Biochemist: The target is a bacterial cupin domain-containing protein, paired with a 75-residue minibinder.

Target sequence: MGVVHKHQGQQGANDWSGVDKQPYSKGGAVGGSVRVVIGPDDGANNFSVRYFEIEPGGQSSFDRHPHDHGIYILRGRAKVLIGWDVHDVGPGDVVYIAPNEQHQFESVGEEPLGFLCVVPPKEDAQEPADG

Starting binder: QTLLELFTEKAKEGMTSLSAFRDVAVEYMKEKHEEEGVSQEAALKEFKEAMKEVSREYLGEEKAKLYENEGEFSV

Predicted complex (target, then binder):
């Protein structure tokens, strides 16, 4: 059955009803938090939508995964490493990260970086086959 | 020159910012890829190992632990 998570944030903040804020500190992440805005608790089988927030001067982990990512920037500004190149992104920009493509977000503005990240469910994510 | 050797030179010169080390690494990895065909997988592995070591030796245990932190989520 479908569900609506109502946006409840004020003054540019982002929060959603029924969605908990969780820590995000894995693998070199600094100043991060995450919200699973659509995921297994909703019964989602084919994708997850996570909202990451990174404080000014913070960063995501520097990672590479067998799945791709679809990303929409809601607030703040970032320098994003994708493969071998760095890109400047801000509100309204969309980012595609290919399978196995290395990436890292750095929050560079005065307000927190906030972005939605769409990925496959963990159970359905393609595992690295090369070894 | 390895990335750890380069990071060590920068740390001895007074570099302390994670962002600054990342910028150094990005240029290093791009050059290694262009000149030697280094894969992204190998570059990322070298980066994580170098960051752990330079942090432990020059930047403090708290920064070294950042690259060893566990958790459920990654971007």

What is the site like?

Structural biologist: It consists of strands rich in aromatic residues and histidines, bordered by loops and several charged side chains. All structures and outcomes here come from computation, not measurement.

Biochemist: With the starting binder as the reference, what does D23Y+H33K do?

Structural biologist: Binder Asp23 forms a salt bridge with target Lys79, near the like-charged Glu106, and binder His33 rests on target Trp84. The mutant is far less likely to bind, by the model. It has no reliable placement, so contacts cannot explain why.

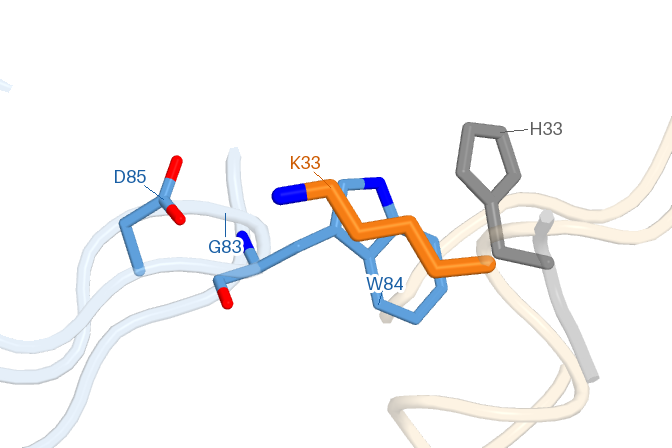
H33K overlaid on the earlier pose, with the old side chain gray, the new orange, and target Gly83, Trp84 and Asp85 blue. Throughout, dashed lines are the polar contacts of just the one model drawn; the discussion ignores those that don't recur across predictions.

Biochemist: And K48V+V75F?

Structural biologist: Binder Lys48 bonds to target Asp63 and the Phe62 backbone; the binder's terminal Val75 nestles among target Tyr24, Phe52, Phe105 and Phe115. Predicted binding is weaker. Val48 has no steady partner, and although Phe75 reaches more of the pocket, binder Asn69 loses its hydrogen bonds. The larger ring may displace the tail.

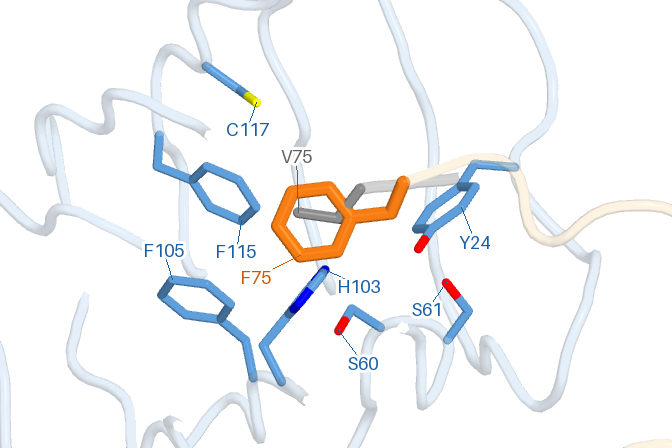
V75F among target Tyr24, His103, Phe105, Phe115 and Cys117.

Biochemist: What about S19E+H33Y?

Structural biologist: In binder helix 2, Ser19 hydrogen-bonds to target Glu106, and His33 touches target Trp84. The result is a large predicted loss. Tyr33 makes no lasting contact, while Glu19 sits against Glu106, suggesting charge repulsion.

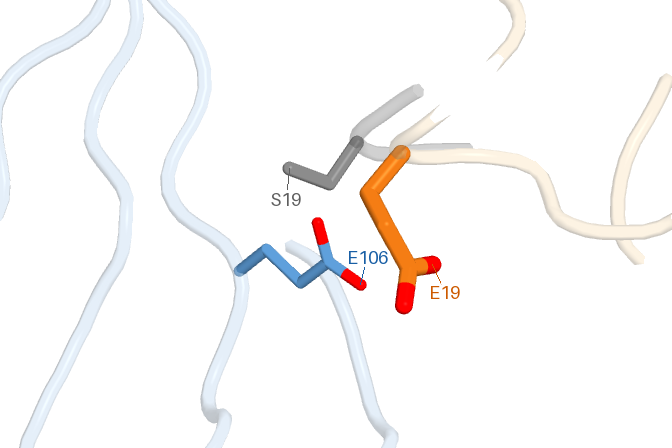
S19E beside target Glu106, with the old binder overlaid on the new pose.

Biochemist: How does L44E+N69Q fare?

Structural biologist: Binder Leu44, in helix 3, lies against target Phe62, Asp63 and Arg64; binder Asn69 bonds to the target backbone at Ser25 and Gly27. The pair is predicted to boost binding and becomes the reference. Glu44 forms a salt bridge with Arg64, and Gln69 keeps the Gly27 bond. Charge pairing plausibly helps, though neither change is isolated.

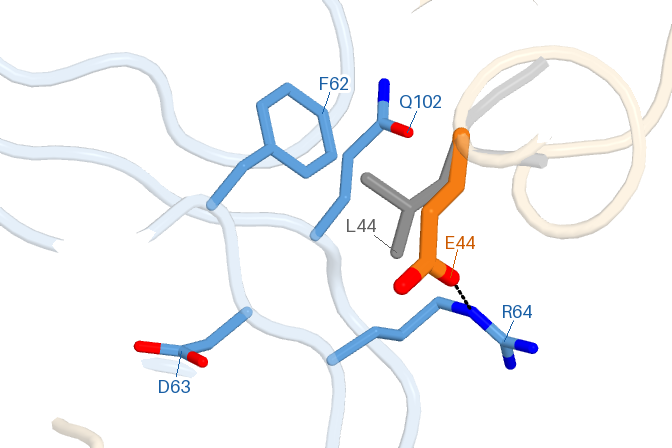
L44E with target Phe62, Asp63, Arg64 and Gln102.

Biochemist: What happens with L66N+G71W?

Structural biologist: Binder Leu66 touches target Val30 and shares a backbone bond with Gly28; binder Gly71 grazes target Lys26. This is predicted to be damaging. Asn66 hydrogen-bonds along that target loop but leaves Val30, and Trp71 hardly engages. New polar bonds may not repay the cost of shedding water.

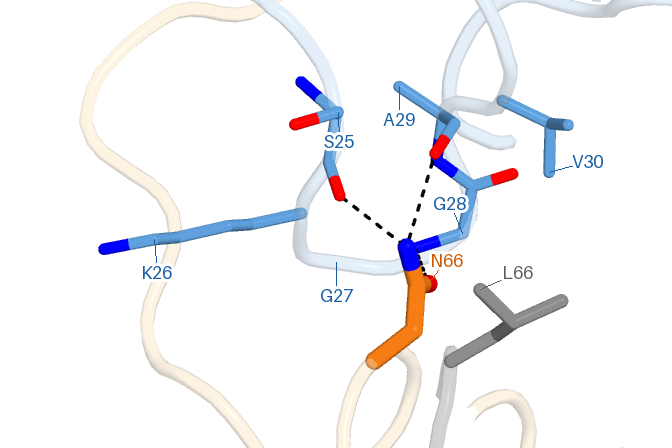
L66N along the target stretch from Ser25 to Val30.

Biochemist: And H33Y+Q69D?

Structural biologist: Binder His33 meets target Trp84, and binder Gln69 meets target Ser25 and Gly27. Predicted binding is stronger, so both changes enter the reference. Tyr33 has no steady contact, and Asp69 only brushes target Lys26. The benefit may be indirect, as binder Leu18, Arg22 and Gln40 gain contacts. It also points to Glu19 as the earlier problem in S19E+H33Y.

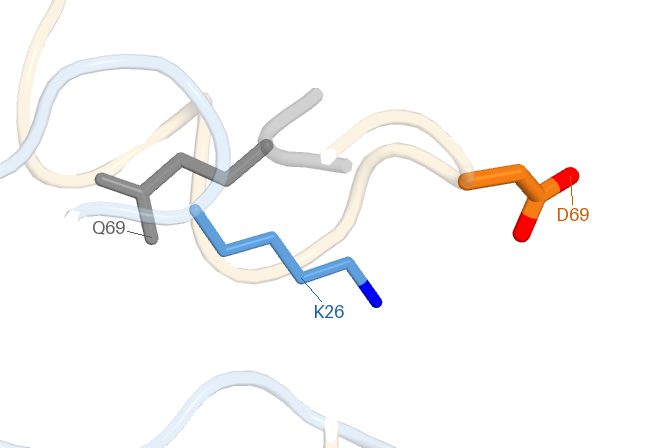
Q69D near target Lys26, with the old binder overlaid on the new pose.

Biochemist: What of A20G+E44L?

Structural biologist: Binder Ala20 has no steady partner, whereas Glu44 pairs with target Arg64. The model makes this mutant much less likely to bind. Leu44 restores the earlier packing without the salt bridge, which supports a role for charge, although glycine may also loosen helix 2.

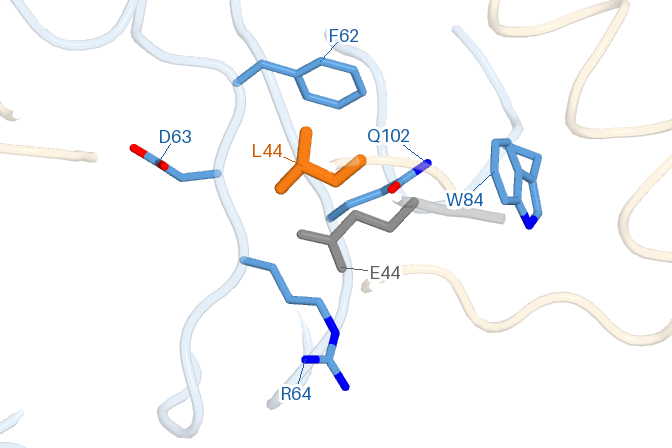
E44L with target Phe62, Asp63 and Arg64.

Biochemist: How about T2S+A43L?

Structural biologist: Binder Thr2 makes no consistent contact, and Ala43 touches target Trp84. This is a predicted gain and the new reference. Neither new side chain holds the target steadily, but binder Arg22 gains target Phe62 and Gln104, and binder Val26 gains target Leu81. Perhaps the helices settle differently.

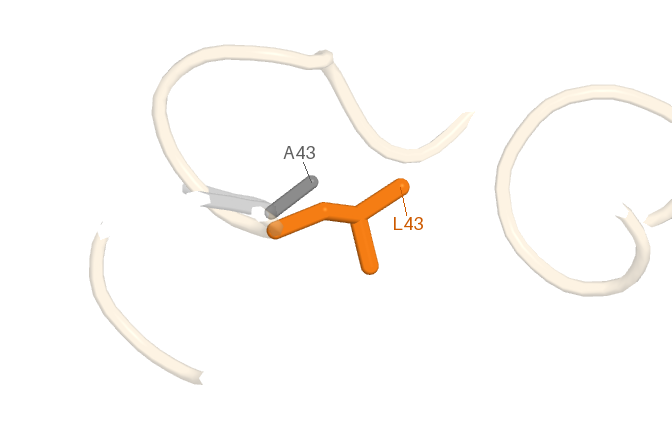
A43L, with the old binder overlaid on the new pose and no target residue close enough to draw.

Biochemist: What does R22Y+E72S do?

Structural biologist: Binder Arg22 touches target Phe62, hydrogen-bonds to Gln104 and pairs with Glu106; binder Glu72 skims target Lys122. The changes are predicted to diminish binding sharply. The binder shifts, with Ser72 bonding to target Ser61 and Tyr22 reaching target Leu81 and Val86. Tyrosine keeps the Gln104 bond but cannot supply the salt bridge, a likely cost.

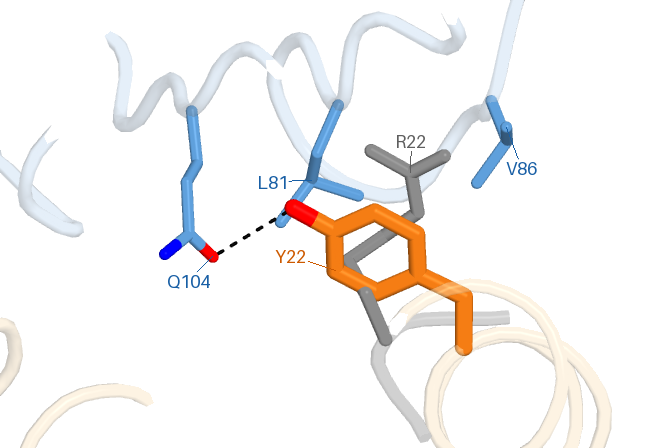
R22Y with target Leu81, Val86 and Gln104, the old binder overlaid on the new pose.

Biochemist: And L18E+F73Y?

Structural biologist: Binder Leu18 leans on target Gln59, and binder Phe73 on target Gln22, Val34 and Val36. Predicted binding is much weaker. Each new side chain hydrogen-bonds to its neighboring glutamine, yet the pose moves and binder Leu66 and Tyr67 lose contacts with target Gly28. Satisfying the added polar groups may disturb the fit.

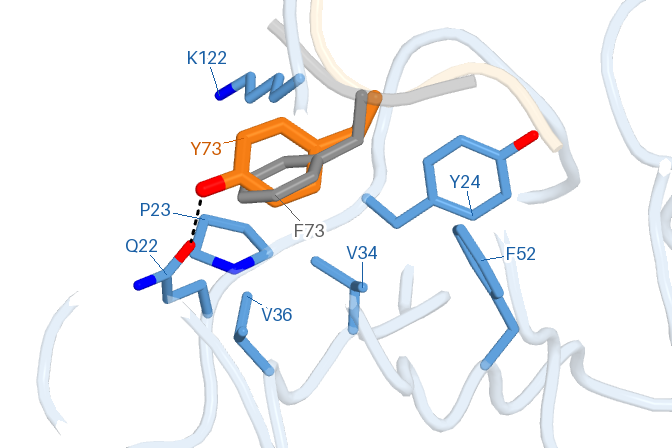
F73Y beside target Gln22, Val34 and Val36.

Biochemist: What about K45S+K48E?

Structural biologist: Binder Lys45 lacks a steady partner, and Lys48 now only grazes target Phe62. The pair is predicted to be tolerated, with no clear difference, so the reference stays. Neither replacement engages the target, suggesting these lysines contribute little here.

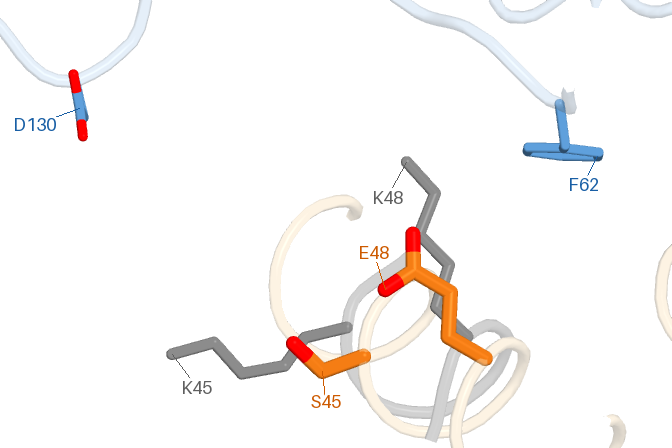
K48E and K45S with target Phe62 and Asp130.

Biochemist: How does D69L+F73D fare?

Structural biologist: Binder Asp69 shares a backbone bond with target Gly27, and binder Phe73 covers target Gln22, Val34 and Val36. There is a large predicted loss. Both positions lose their contacts; a short, charged aspartate probably suits the valine patch poorly.

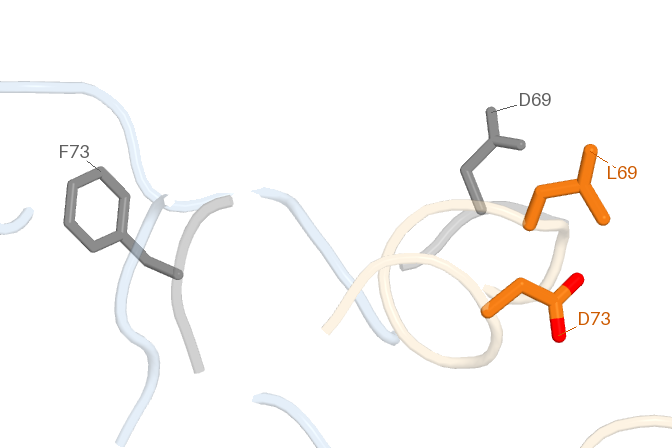
F73D and D69L, with the old binder overlaid on the new pose and no target residue close enough to draw.

Biochemist: And R22K+E72P?

Structural biologist: Binder Arg22 engages target Phe62, Gln104 and Glu106, while binder Glu72 hardly reaches target Lys122. This mutant is predicted to be severely damaging. No dependable pose emerges to explain it. Lysine might lack arginine's hydrogen-bonding reach, or proline might constrain the tail.

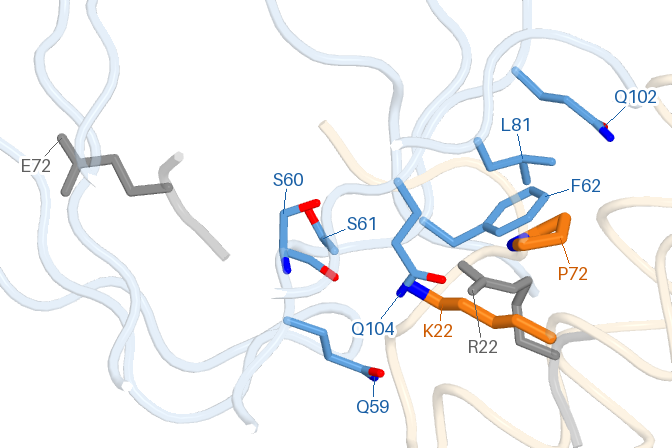
R22K and E72P overlaid on the earlier pose, with target Ser61, Phe62 and Gln104.

Biochemist: What happens with V26L+Y33H?

Structural biologist: Binder Val26 touches target Leu81 and Trp84, and binder Tyr33 now rests on that tryptophan too. By the model, the mutant is less likely to bind. Those contacts persist and Leu26 adds target Phe62, so the contacts leave the loss unexplained.

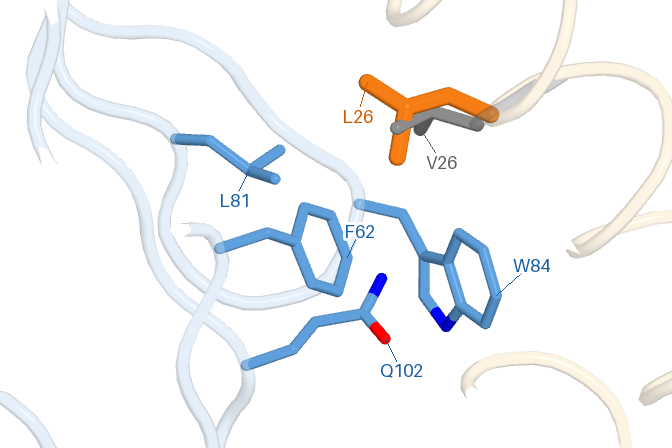
V26L with target Phe62, Leu81 and Trp84.

Biochemist: What of K48M+F73H?

Structural biologist: Binder Lys48 brushes target Phe62; binder Phe73 lies on target Gln22, Val34 and Val36. Predicted binding is about unchanged, and the reference stands. Met48 touches target Gly27, while His73 hydrogen-bonds to Gln22 and keeps Val34. A compact ring may substitute adequately for phenylalanine.

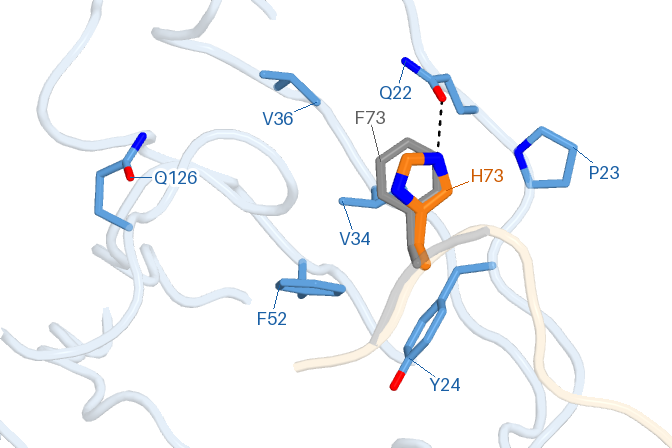
F73H beside target Gln22, Val34 and Val36.

Biochemist: How about Y33L+V75Y?

Structural biologist: Binder Tyr33 contacts target Trp84. Binder Val75 occupies the aromatic pocket, its backbone bonded to target Asp63, His65, His69 and His103. The changes are predicted to diminish binding greatly. Leu33 keeps Trp84, but the pose shifts and Tyr75 trades the pocket contacts for target Arg50. As with phenylalanine, bulk is the likely problem.

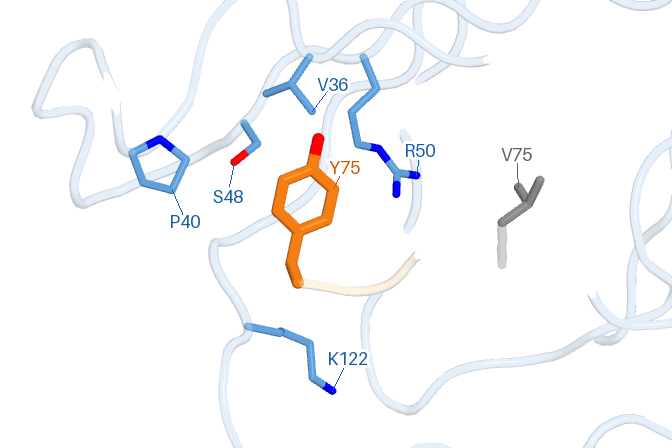
V75Y with target Val36, Arg50 and Lys122, the old binder overlaid on the new pose.

Biochemist: And K30T+E70D?

Structural biologist: Binder Lys30 lies against target Trp84, and binder Glu70 skims target Lys26 and Gly27. Predicted binding is far weaker. Thr30 scarcely reaches Trp84, Asp70 grazes Lys26, and binder Arg22 leaves target Phe62. Lysine's long hydrocarbon stem may matter for covering the tryptophan.

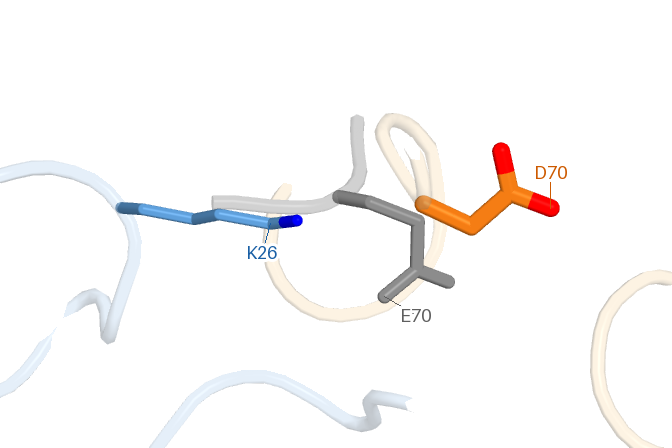
E70D near target Lys26, with the old binder overlaid on the new pose.

Biochemist: Which design comes out best overall?

Structural biologist: The one carrying T2S+H33Y+A43L+L44E+N69D. By the model, it is far more likely to bind than the start, and its interface is confidently predicted.

Its sequence: QSLLELFTEKAKEGMTSLSAFRDVAVEYMKEKYEEEGVSQEALEKEFKEAMKEVSREYLGEEKAKLYEDEGEFSV

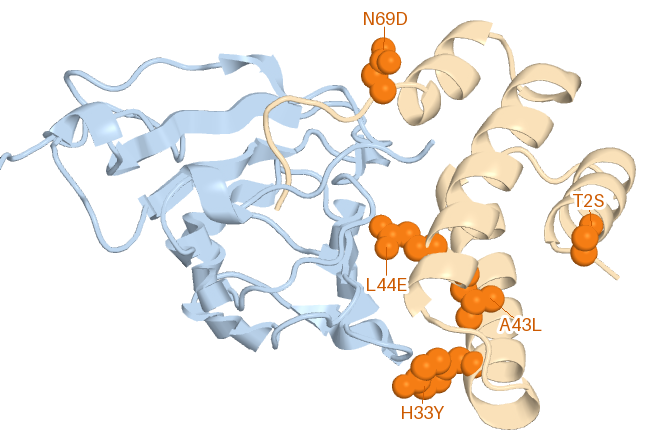
The whole final complex, with the target pale blue, the binder pale orange and side chains that differ from the start as orange spheres.

Biochemist: So what does this target want from a binder?

Structural biologist: Because changes come in pairs, individual preferences are inferences. On the binder's helices, the predictions favor complementary polar groups: Ser19 and Arg22 facing target Glu106, and Glu44 facing target Arg64. They also favor packing around target Trp84 by binder Val26, Met29, Lys30 and Tyr33, with binder Phe47 on target Phe62.

Binder positions 66 and 69 hold the target loop at Gly27 and Gly28 through backbone bonds. In the binder's tail, the predictions favor phenylalanine or histidine at 73 and a small hydrophobic valine at 75, while positions 45 and 48 in helix 3 appear permissive. They disfavor acids at binder positions 19 and 73, replacing Arg22, shortening Lys30 and putting an aromatic ring at 75.